# Nanobody design against a Salmoninae Ig-like domain-containing protein

Target sequence: GEPSMELLLVPNEELSGSGTQKLMCSGRGFNPQIKWLSGSNQRSAADNERRMREDGHVAVTSHITVTQQEWNEGKDFICEVIDKDLQKIVRKSTSLCTGSL

Starting nanobody (VHH) sequence: QVQLQESGGGLVQAGGSLRLSCAASGNISGISITGWYRQAPGKERELVASITTTGVTLYADSVKGRFTISRDNAKNTVYLQMNSLKPEDTAVYYCAASTYRDDEVYNLWSVPMDYWGQGTQVTVSS

In silico complex, binder last:
Amino acid sequence: GEPSMELLLVPNEELSGSGTQKLMCSGRGFNPQIKWLSGSNQRSAADNERRMREDGHVAVTSHITVTQQEWNEGKDFICEVIDKDLQKIVRKSTSLCTGSL
Amino acid sequence: QVQLQESGGGLVQAGGSLRLSCAASGNISGISITGWYRQAPGKERELVASITTTGVTLYADSVKGRFTISRDNAKNTVYLQMNSLKPEDTAVYYCAASTYRDDEVYNLWSVPMDYWGQGTQVTVSS
Repeated sequence: GEPSMELLLVPNEELSGSGTQKLMCSGRGFNPQIKWLSGSNQRSAADNERRMREDGHVAVTSHITVTQQEWNEGKDFICEVIDKDLQKIVRKSTSLCTGSL
Repeated sequence: QVQLQESGGGLVQAGGSLRLSCAASGNISGISITGWYRQAPGKERELVASITTTGVTLYADSVKGRFTISRDNAKNTVYLQMNSLKPEDTAVYYCAASTYRDDEVYNLWSVPMDYWGQGTQVTVSS
């Protein structure tokens, strides 16, 4: 098996009016863990959720909130899914330049 | 683009300790994984330990419990603390780094490394 992931912008009215952008990352595997990066610095998640699915795979979901200033400056935000049981890693990144325009 | 400079090698007696350092410079924002490899005379280069920028570590079975990899993100430096050294740890130790690639799944044991240091000799006498 291989881990899989998605990285999405979260659209909502609060984000458009509040000066922040919310990002959501999900990962799947046997023992997946999500980490967030901006540049070389790890970011703390706003929340994390972990579920065992009926097929025996584990799904994890994590969110971060970034300021609209950081987003508008074109910073890259990276979600990293590491599965230590599979000993595999996958990453996706997003930014104003690559993910939304 | 990225330069890696190892230091800390040398001669040490069995049972002793050494700490290797790998300082990264240049365009380092793209580094995702840093690893220590070693090559003994007549043998193939092998992964000893690696660490992601988020602190997730991997160790070869032959060094588990004796070696510790760590990173100092402020100094862009990765360390290998080598304790309880044995003559079979004698090798040239190389620092290597892999850059980030979107949507590619890697086995942690076989991450392709884009940049390599010159190596530092570790010699463990019996």

The site on the target, an Ig-like domain-containing protein from Salmoninae, lay mainly on strands. In the starting design, the binder's CDR3 ran along target Gln87 to Ser93, with backbone hydrogen bonds from binder Asp103, Tyr106 and Leu108 to target Arg91, Ile89 and Gln87, respectively. CDR2 covered target Lys35, Leu37, Gln42, Glu80 and Ile82, while Ser32 in CDR1 hydrogen-bonded to target Arg91.

All structures and outcomes here are computational predictions, and none came from an assay. Residues are numbered sequentially along each chain, without an antibody scheme. Every mutation was made in the binder, on the current lead, which was initially the starting design.

## 1. Val56Leu and Tyr106Lys

Val56Leu enlarged a CDR2 residue resting on target Ile82, and Tyr106Lys changed a CDR3 residue whose backbone paired with target Ile89. The predicted effect on binding was unfavorable. No reliable pose emerged, so neither mutation could be singled out as the cause.

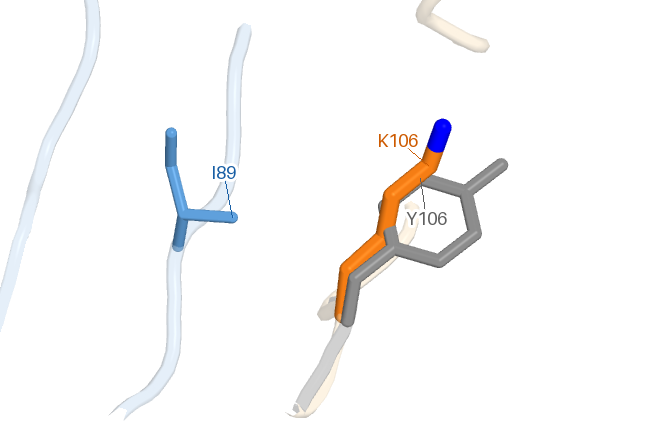
Tyr106Lys is shown beside target Ile89, with the old side chain in gray, the new one in orange and the target in blue. Each close-up shows one of several predicted models, with close polar atoms joined by dashes; a bond that most other predictions lack is treated as absent in the text.

## 2. Asp103Tyr and Leu108Phe

Asp103Tyr removed the salt-bridge partner of target Lys92, and Leu108Phe replaced a leucine lying against target Gln87 and Ile89. The pair was predicted to underperform the current lead. The complex could not be modelled with confidence, but two bulky rings may have been hard to fit along the paired backbones.

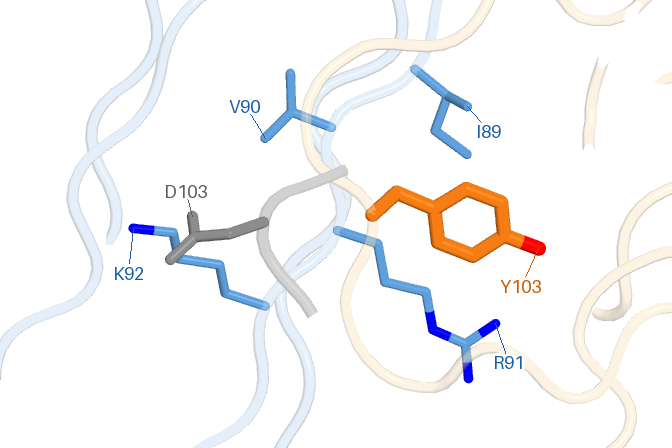
Asp103Tyr is shown with target Ile89, Val90, Arg91 and Lys92.

## 3. Tyr100Arg and Leu108Asp

Tyr100Arg replaced the ring against target Arg91, while Leu108Asp changed the leucine on target Gln87 and Ile89. Computed binding after these mutations was much weaker. With no dependable pose, plausible causes included repulsion between the arginines and a charge placed against hydrophobic target Ile89.

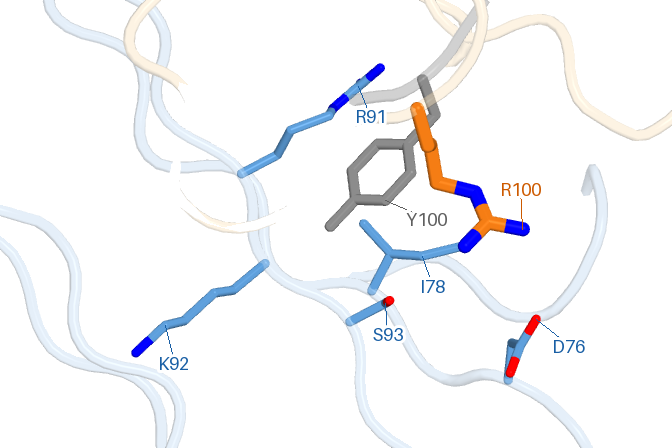
Tyr100Arg is shown with target Asp76, Ile78, Arg91, Lys92 and Ser93.

## 4. Asp102Lys and Tyr106Phe

Asp102Lys reversed the charge of a residue that touched target Lys92 and hydrogen-bonded to target Ser93. Tyr106Phe removed a hydroxyl from the backbone partner of target Ile89. Incorporating both was predicted to reduce affinity sharply. The binder's placement was uncertain, though a lysine facing target Lys92 seemed the likelier problem on chemical grounds.

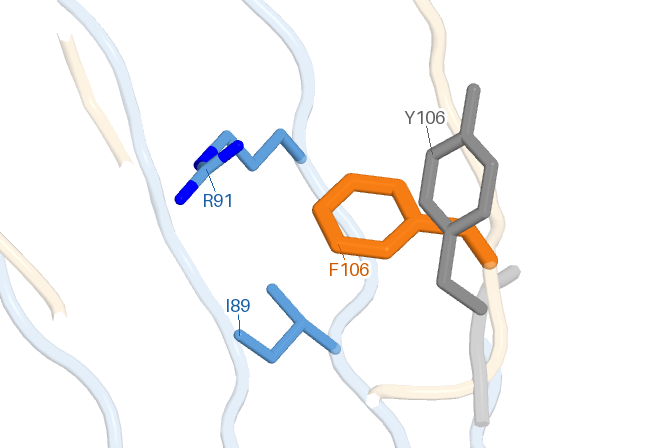
Tyr106Phe is shown with target Ile89 and Arg91.

## 5. Thr54Ile

Thr54Ile altered a CDR2 threonine that sat against target Lys35, Leu37 and Gln42 and hydrogen-bonded to target Glu80. The binder bearing it was modelled to engage the target less tightly than the current lead. No trustworthy pose was found. Isoleucine keeps threonine's branching but is larger and lacks its hydroxyl, suggesting that small size or hydrogen bonding mattered here.

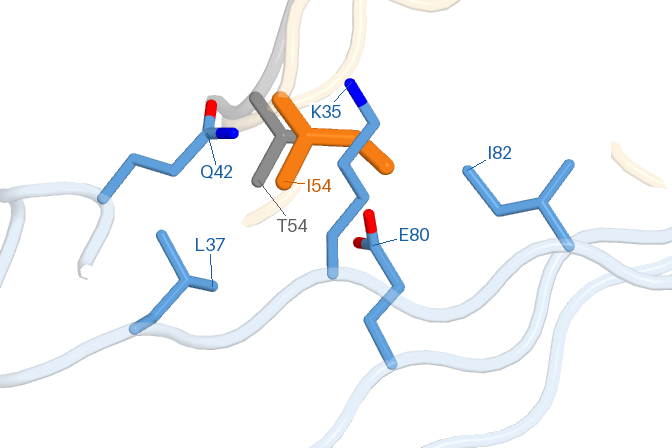
Thr54Ile is laid onto the earlier design's pose, with target Lys35, Leu37, Gln42, Glu80 and Ile82.

## 6. Thr53Ser and Trp109Arg

Thr53Ser trimmed a residue that grazed target Leu37, and Trp109Arg replaced a hydrogen-bond partner of target Gln87. Together they were expected to leave affinity about intact, and the current lead was retained. Binder Arg109 kept the bond to target Gln87, suggesting that another donor could serve. Binder Ser53 made only faint contacts, and its neighbor Thr54 gained a backbone hydrogen bond to target Lys35.

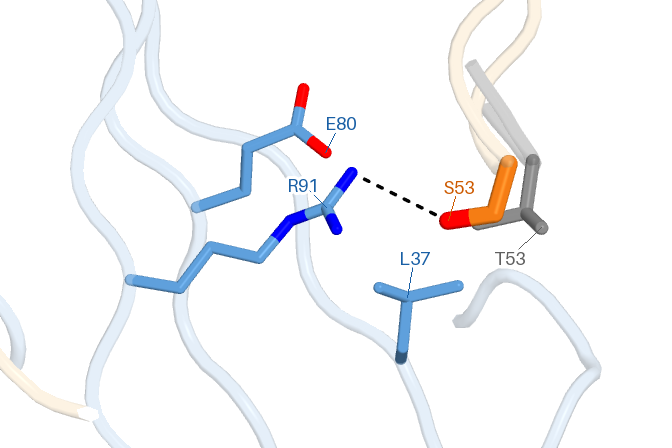
Thr53Ser is shown with target Leu37, Glu80 and Arg91.

## 7. Leu58Met and Tyr100Glu

Leu58Met changed a CDR2 residue in marginal contact with target Gln87, and Tyr100Glu removed the ring on target Arg91. The computed effect was unfavorable for binding, and the pose was unresolved. Glutamate can pair with arginine, but it may have been a poor substitute for a broad aromatic surface.

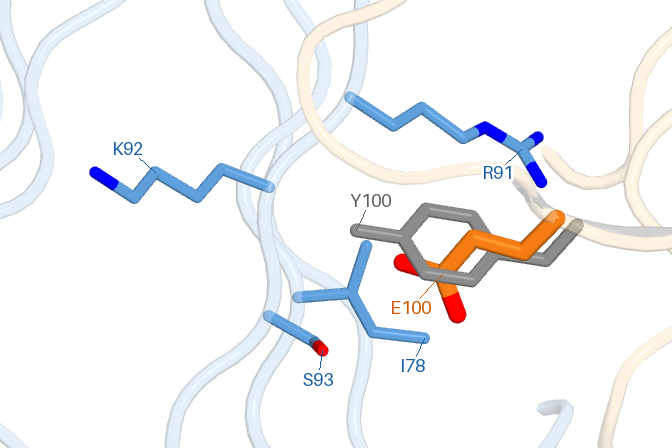
Tyr100Glu is shown with target Ile78, Arg91, Lys92 and Ser93.

## 8. Val105Met and Leu108Asn

Val105Met lengthened a CDR3 side chain nestled among target Glu2, Pro3, Lys88 and Val90. Leu108Asn made the residue on target Gln87 and Ile89 polar. This design was predicted to fall far short of the current lead. No convincing pose resulted, although lost hydrophobic contact at binder position 108 would also fit design 3.

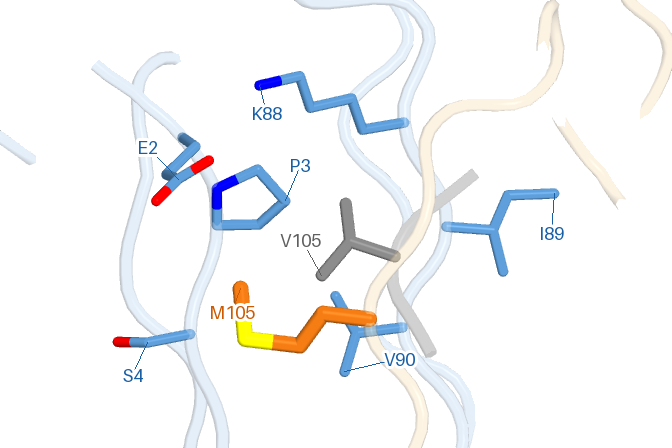
Val105Met is shown with target Glu2 to Ser4 and Lys88 to Val90.

## 9. Asn107Gln and Leu108Ile

Asn107Gln extended a CDR3 residue that brushed target Gln87 and Lys88, and Leu108Ile reshaped the side chain on target Gln87 and Ile89. Predicted binding afterwards was weaker, with no reliable pose. Both mutations were conservative, so this stretch may have been sensitive to shape as well as polarity.

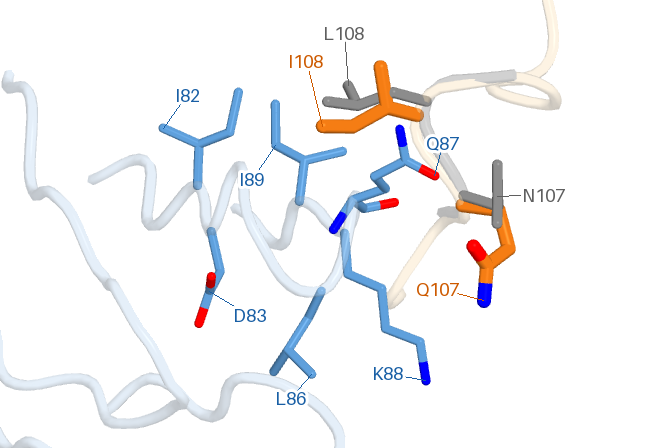
Leu108Ile and Asn107Gln are shown with target Ile82, Asp83 and Leu86 to Ile89.

## 10. Thr52Ile and Thr54Asn

In CDR2, Thr52Ile changed a residue that lightly touched target Glu80, Ile82 and Ile89, while Thr54Asn replaced the threonine bonded to target Glu80. Introducing them was expected to reduce affinity. The binder could not be placed confidently. Alongside design 5, this hinted that binder position 54 needed threonine's particular geometry, although Thr52Ile could also have been responsible.

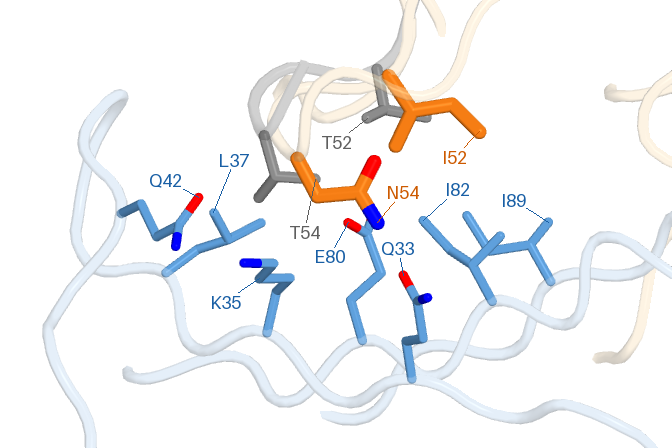
Thr54Asn and Thr52Ile are shown with target residues including Lys35, Leu37, Glu80, Ile82 and Ile89.

## 11. Tyr100Trp and Asp103Gly

Tyr100Trp enlarged the ring on target Arg91, and Asp103Gly deleted the side chain salt-bridged to target Lys92. The resulting binder was predicted to hold the target more tightly, and it became the current lead.

Binder Trp100 lay against target Arg91 and Ser93. Binder Gly103 kept the backbone bond to target Arg91 but gave up target Lys92. Elsewhere, binder Thr54 gained a backbone hydrogen bond to target Lys35, and binder Val105 lost its packing against target Glu2. The wider ring, glycine's backbone freedom or both may have outweighed the lost salt bridge.

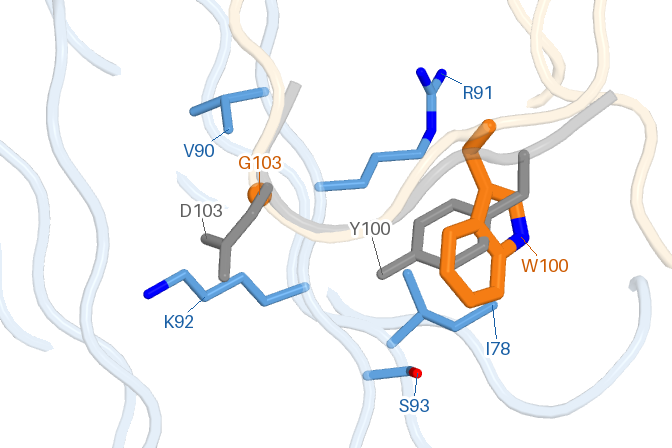
Tyr100Trp and Asp103Gly are shown with target Ile78 and Val90 to Ser93.

## 12. Asn107Glu and Leu108Asn

Asn107Glu added a charge to the residue skimming target Gln87 and Lys88, and Leu108Asn replaced the leucine against target Gln87 and Ile89. They were expected to lower affinity greatly. No pose was dependable, but every design with a polar residue at binder position 108 had now suffered a large predicted loss, pointing to a need for hydrophobic contact there.

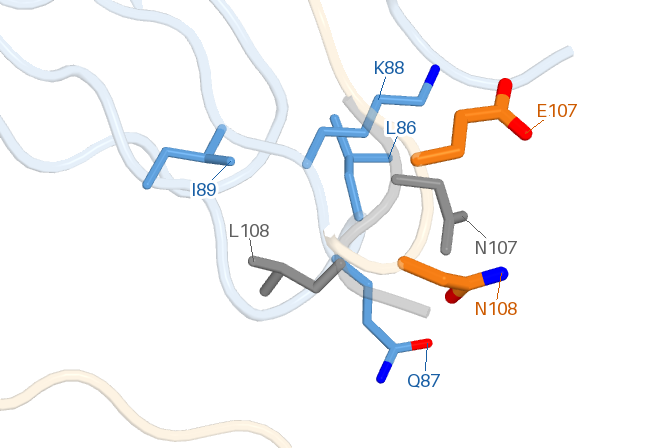
Leu108Asn and Asn107Glu are shown with target Leu86, Gln87, Lys88 and Ile89.

## 13. Glu104Val

Glu104Val replaced a CDR3 glutamate that only grazed target Ile89, Val90 and Arg91. Its predicted effect was favorable for binding, and this design became the current lead. Valine made the same faint contacts, so these did not explain the gain. Its preference for extended backbones may have steadied the loop, or removing a charge near target Val90 may have helped.

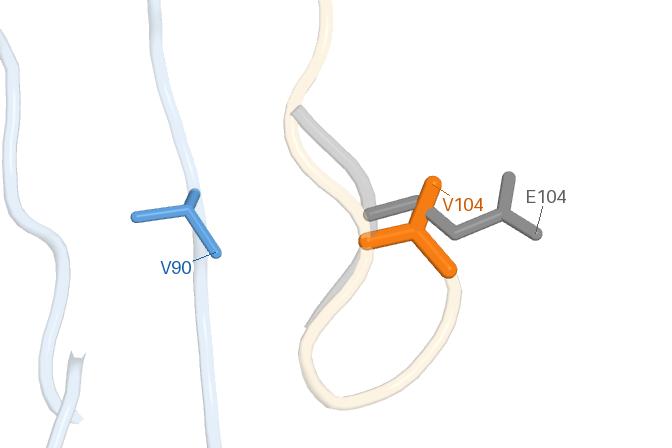
Glu104Val is shown with target Val90.

## 14. Leu58Asn and Val105Glu

Leu58Asn changed the residue just reaching target Gln87, and Val105Glu replaced the valine on target Lys88 and Val90. In the computation, the pair underperformed the current lead.

Binder Asn58 nevertheless hydrogen-bonded to target Gln87, binder Glu105 formed a salt bridge with target Lys88 while still touching Val90, and binder Val56 gained contact with target Lys84. The new polar bonds may not have repaid the cost of stripping water from those groups.

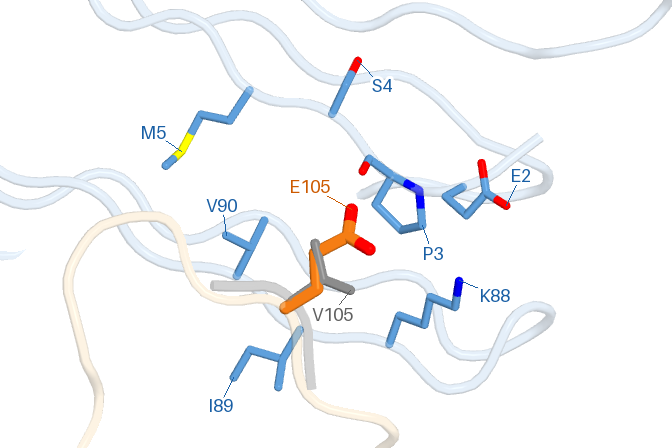
Val105Glu is shown with target Glu2 to Met5 and Lys88 to Val90.

## 15. Leu58Phe and Val104Asp

Leu58Phe enlarged the residue brushing target Gln87, and Val104Asp changed the valine lightly touching target Ile89, Val90 and Arg91. Modelled binding after this pair was far weaker.

Binder Phe58 settled against target Gln87, which lost its hydrogen bond to binder Trp109, while binder Asp104 still made little contact. A penalty for an acid at binder position 104 would agree with design 13, but the disturbance at target Gln87 could also have contributed.

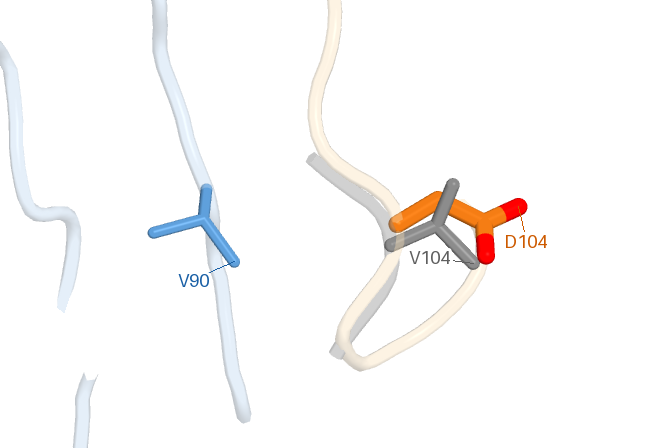
Val104Asp is shown with target Val90.

## 16. Ser32Leu and Val105Glu

Ser32Leu replaced a CDR1 serine that by now scarcely reached target Arg91, and Val105Glu changed the valine on target Lys88 and Val90. Incorporating both was predicted to leave affinity roughly unaltered, so the current lead stayed.

Binder Leu32 rested on target Ile89 and Arg91. Binder Glu105 lay against target Met5 and Lys88, bonding to the backbone of the former and forming a salt bridge with the latter. The mutations may each have been neutral, or their effects may have cancelled.

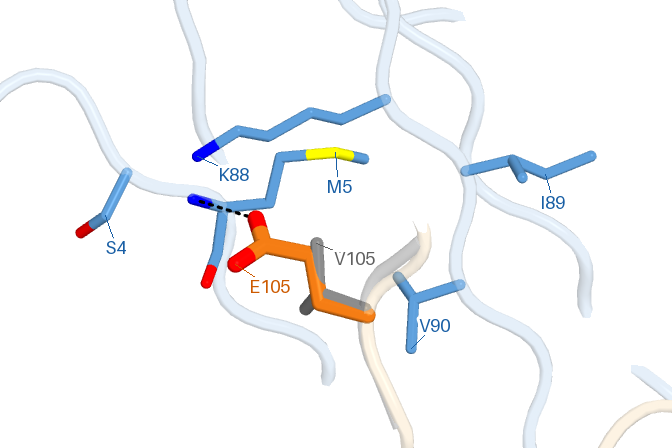
Val105Glu is shown with target Ser4, Met5, Lys88, Ile89 and Val90.

## 17. Trp109Leu

Trp109Leu removed a CDR3 ring that both touched and hydrogen-bonded to target Gln87. The binder bearing it was predicted to engage about as tightly as the current lead, and it was not carried forward. Leucine kept the packing without the bond. Together with design 6, this suggested a tolerant position.

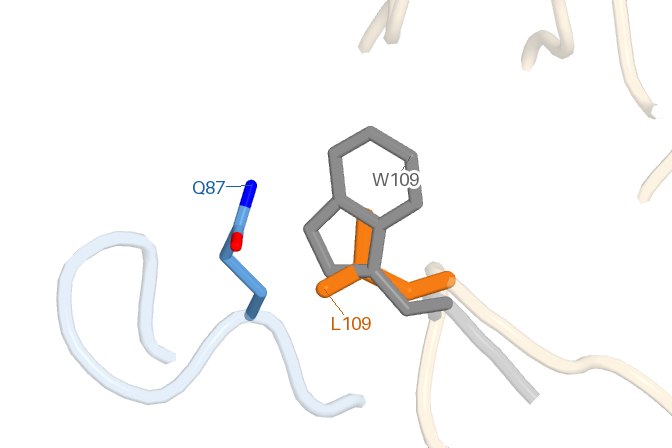
Trp109Leu is shown with target Gln87.

## 18. Ser32Leu and Asn107Asp

Ser32Leu replaced the serine grazing target Arg91, and Asn107Asp gave a negative charge to the residue brushing target Gln87 and Lys88. The pair was expected to raise affinity, and this design became the current lead.

Binder Leu32 again covered target Ile89 and Arg91, and binder Asp107 sat against target Lys88. Added hydrophobic contact and charge attraction were both plausible contributors, but neither mutation was tried alone.

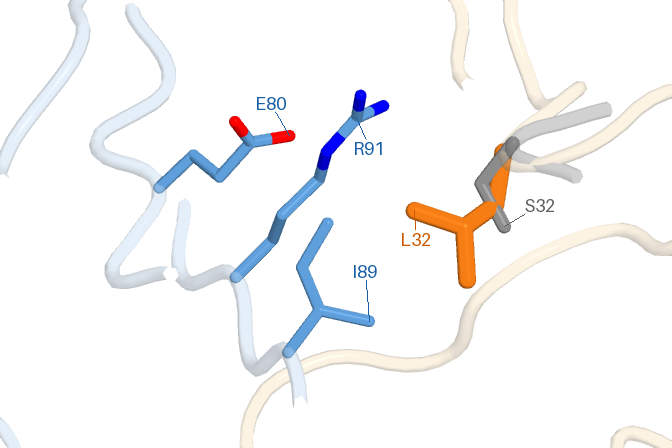
Ser32Leu is shown with target Glu80, Ile89 and Arg91.

## The final design

Design 18 was the best overall, carrying Ser32Leu, Tyr100Trp, Asp103Gly, Glu104Val and Asn107Asp. It was predicted to bind far better than the starting nanobody, and its interface was modelled with confidence.

Final sequence: QVQLQESGGGLVQAGGSLRLSCAASGNISGILITGWYRQAPGKERELVASITTTGVTLYADSVKGRFTISRDNAKNTVYLQMNSLKPEDTAVYYCAASTWRDGVVYDLWSVPMDYWGQGTQVTVSS

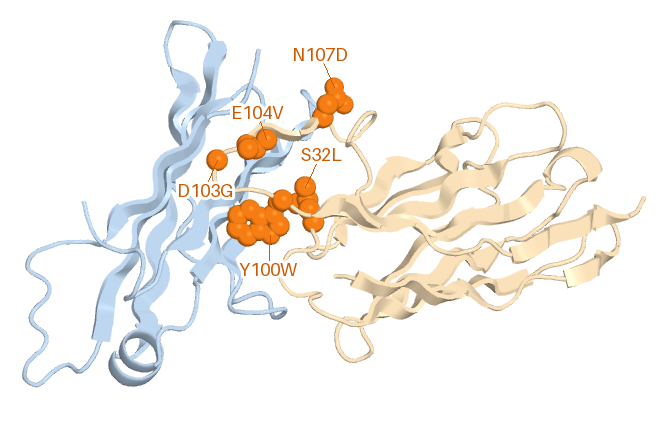
The whole final complex is shown with the target in pale blue, the binder in pale orange and the side chains that differ from the start as orange spheres.

## What this target wants from a binder

The predictions favored a CDR3 whose backbone paired with target Arg91, Ile89 and Gln87 through binder positions 103, 106 and 108. Along that stretch, they favored binder Leu108 against target Ile89, a large aromatic at binder position 100 against target Ile78, Arg91 and Lys92, binder Asp102 beside target Lys92 and Ser93, and compact binder Val105 on target Lys88 and Val90. In CDR2, they favored the small, hydroxyl-bearing Thr54 next to target Glu80.

Binder Val104 gave the only predicted gain traced to a single mutation. Binder Trp100 and Gly103 were favored as a pair, as were Leu32 and Asp107, while position 109 accepted varied side chains.

The predictions argued against polar residues at binder position 108, acids at 104 and replacing Thr54. Charged residues at binder position 100, lysine at 102 and even other hydrophobic shapes at 108 also fared poorly, though always alongside a second mutation. Extra hydrogen bonds and salt bridges did not by themselves signal stronger predicted binding.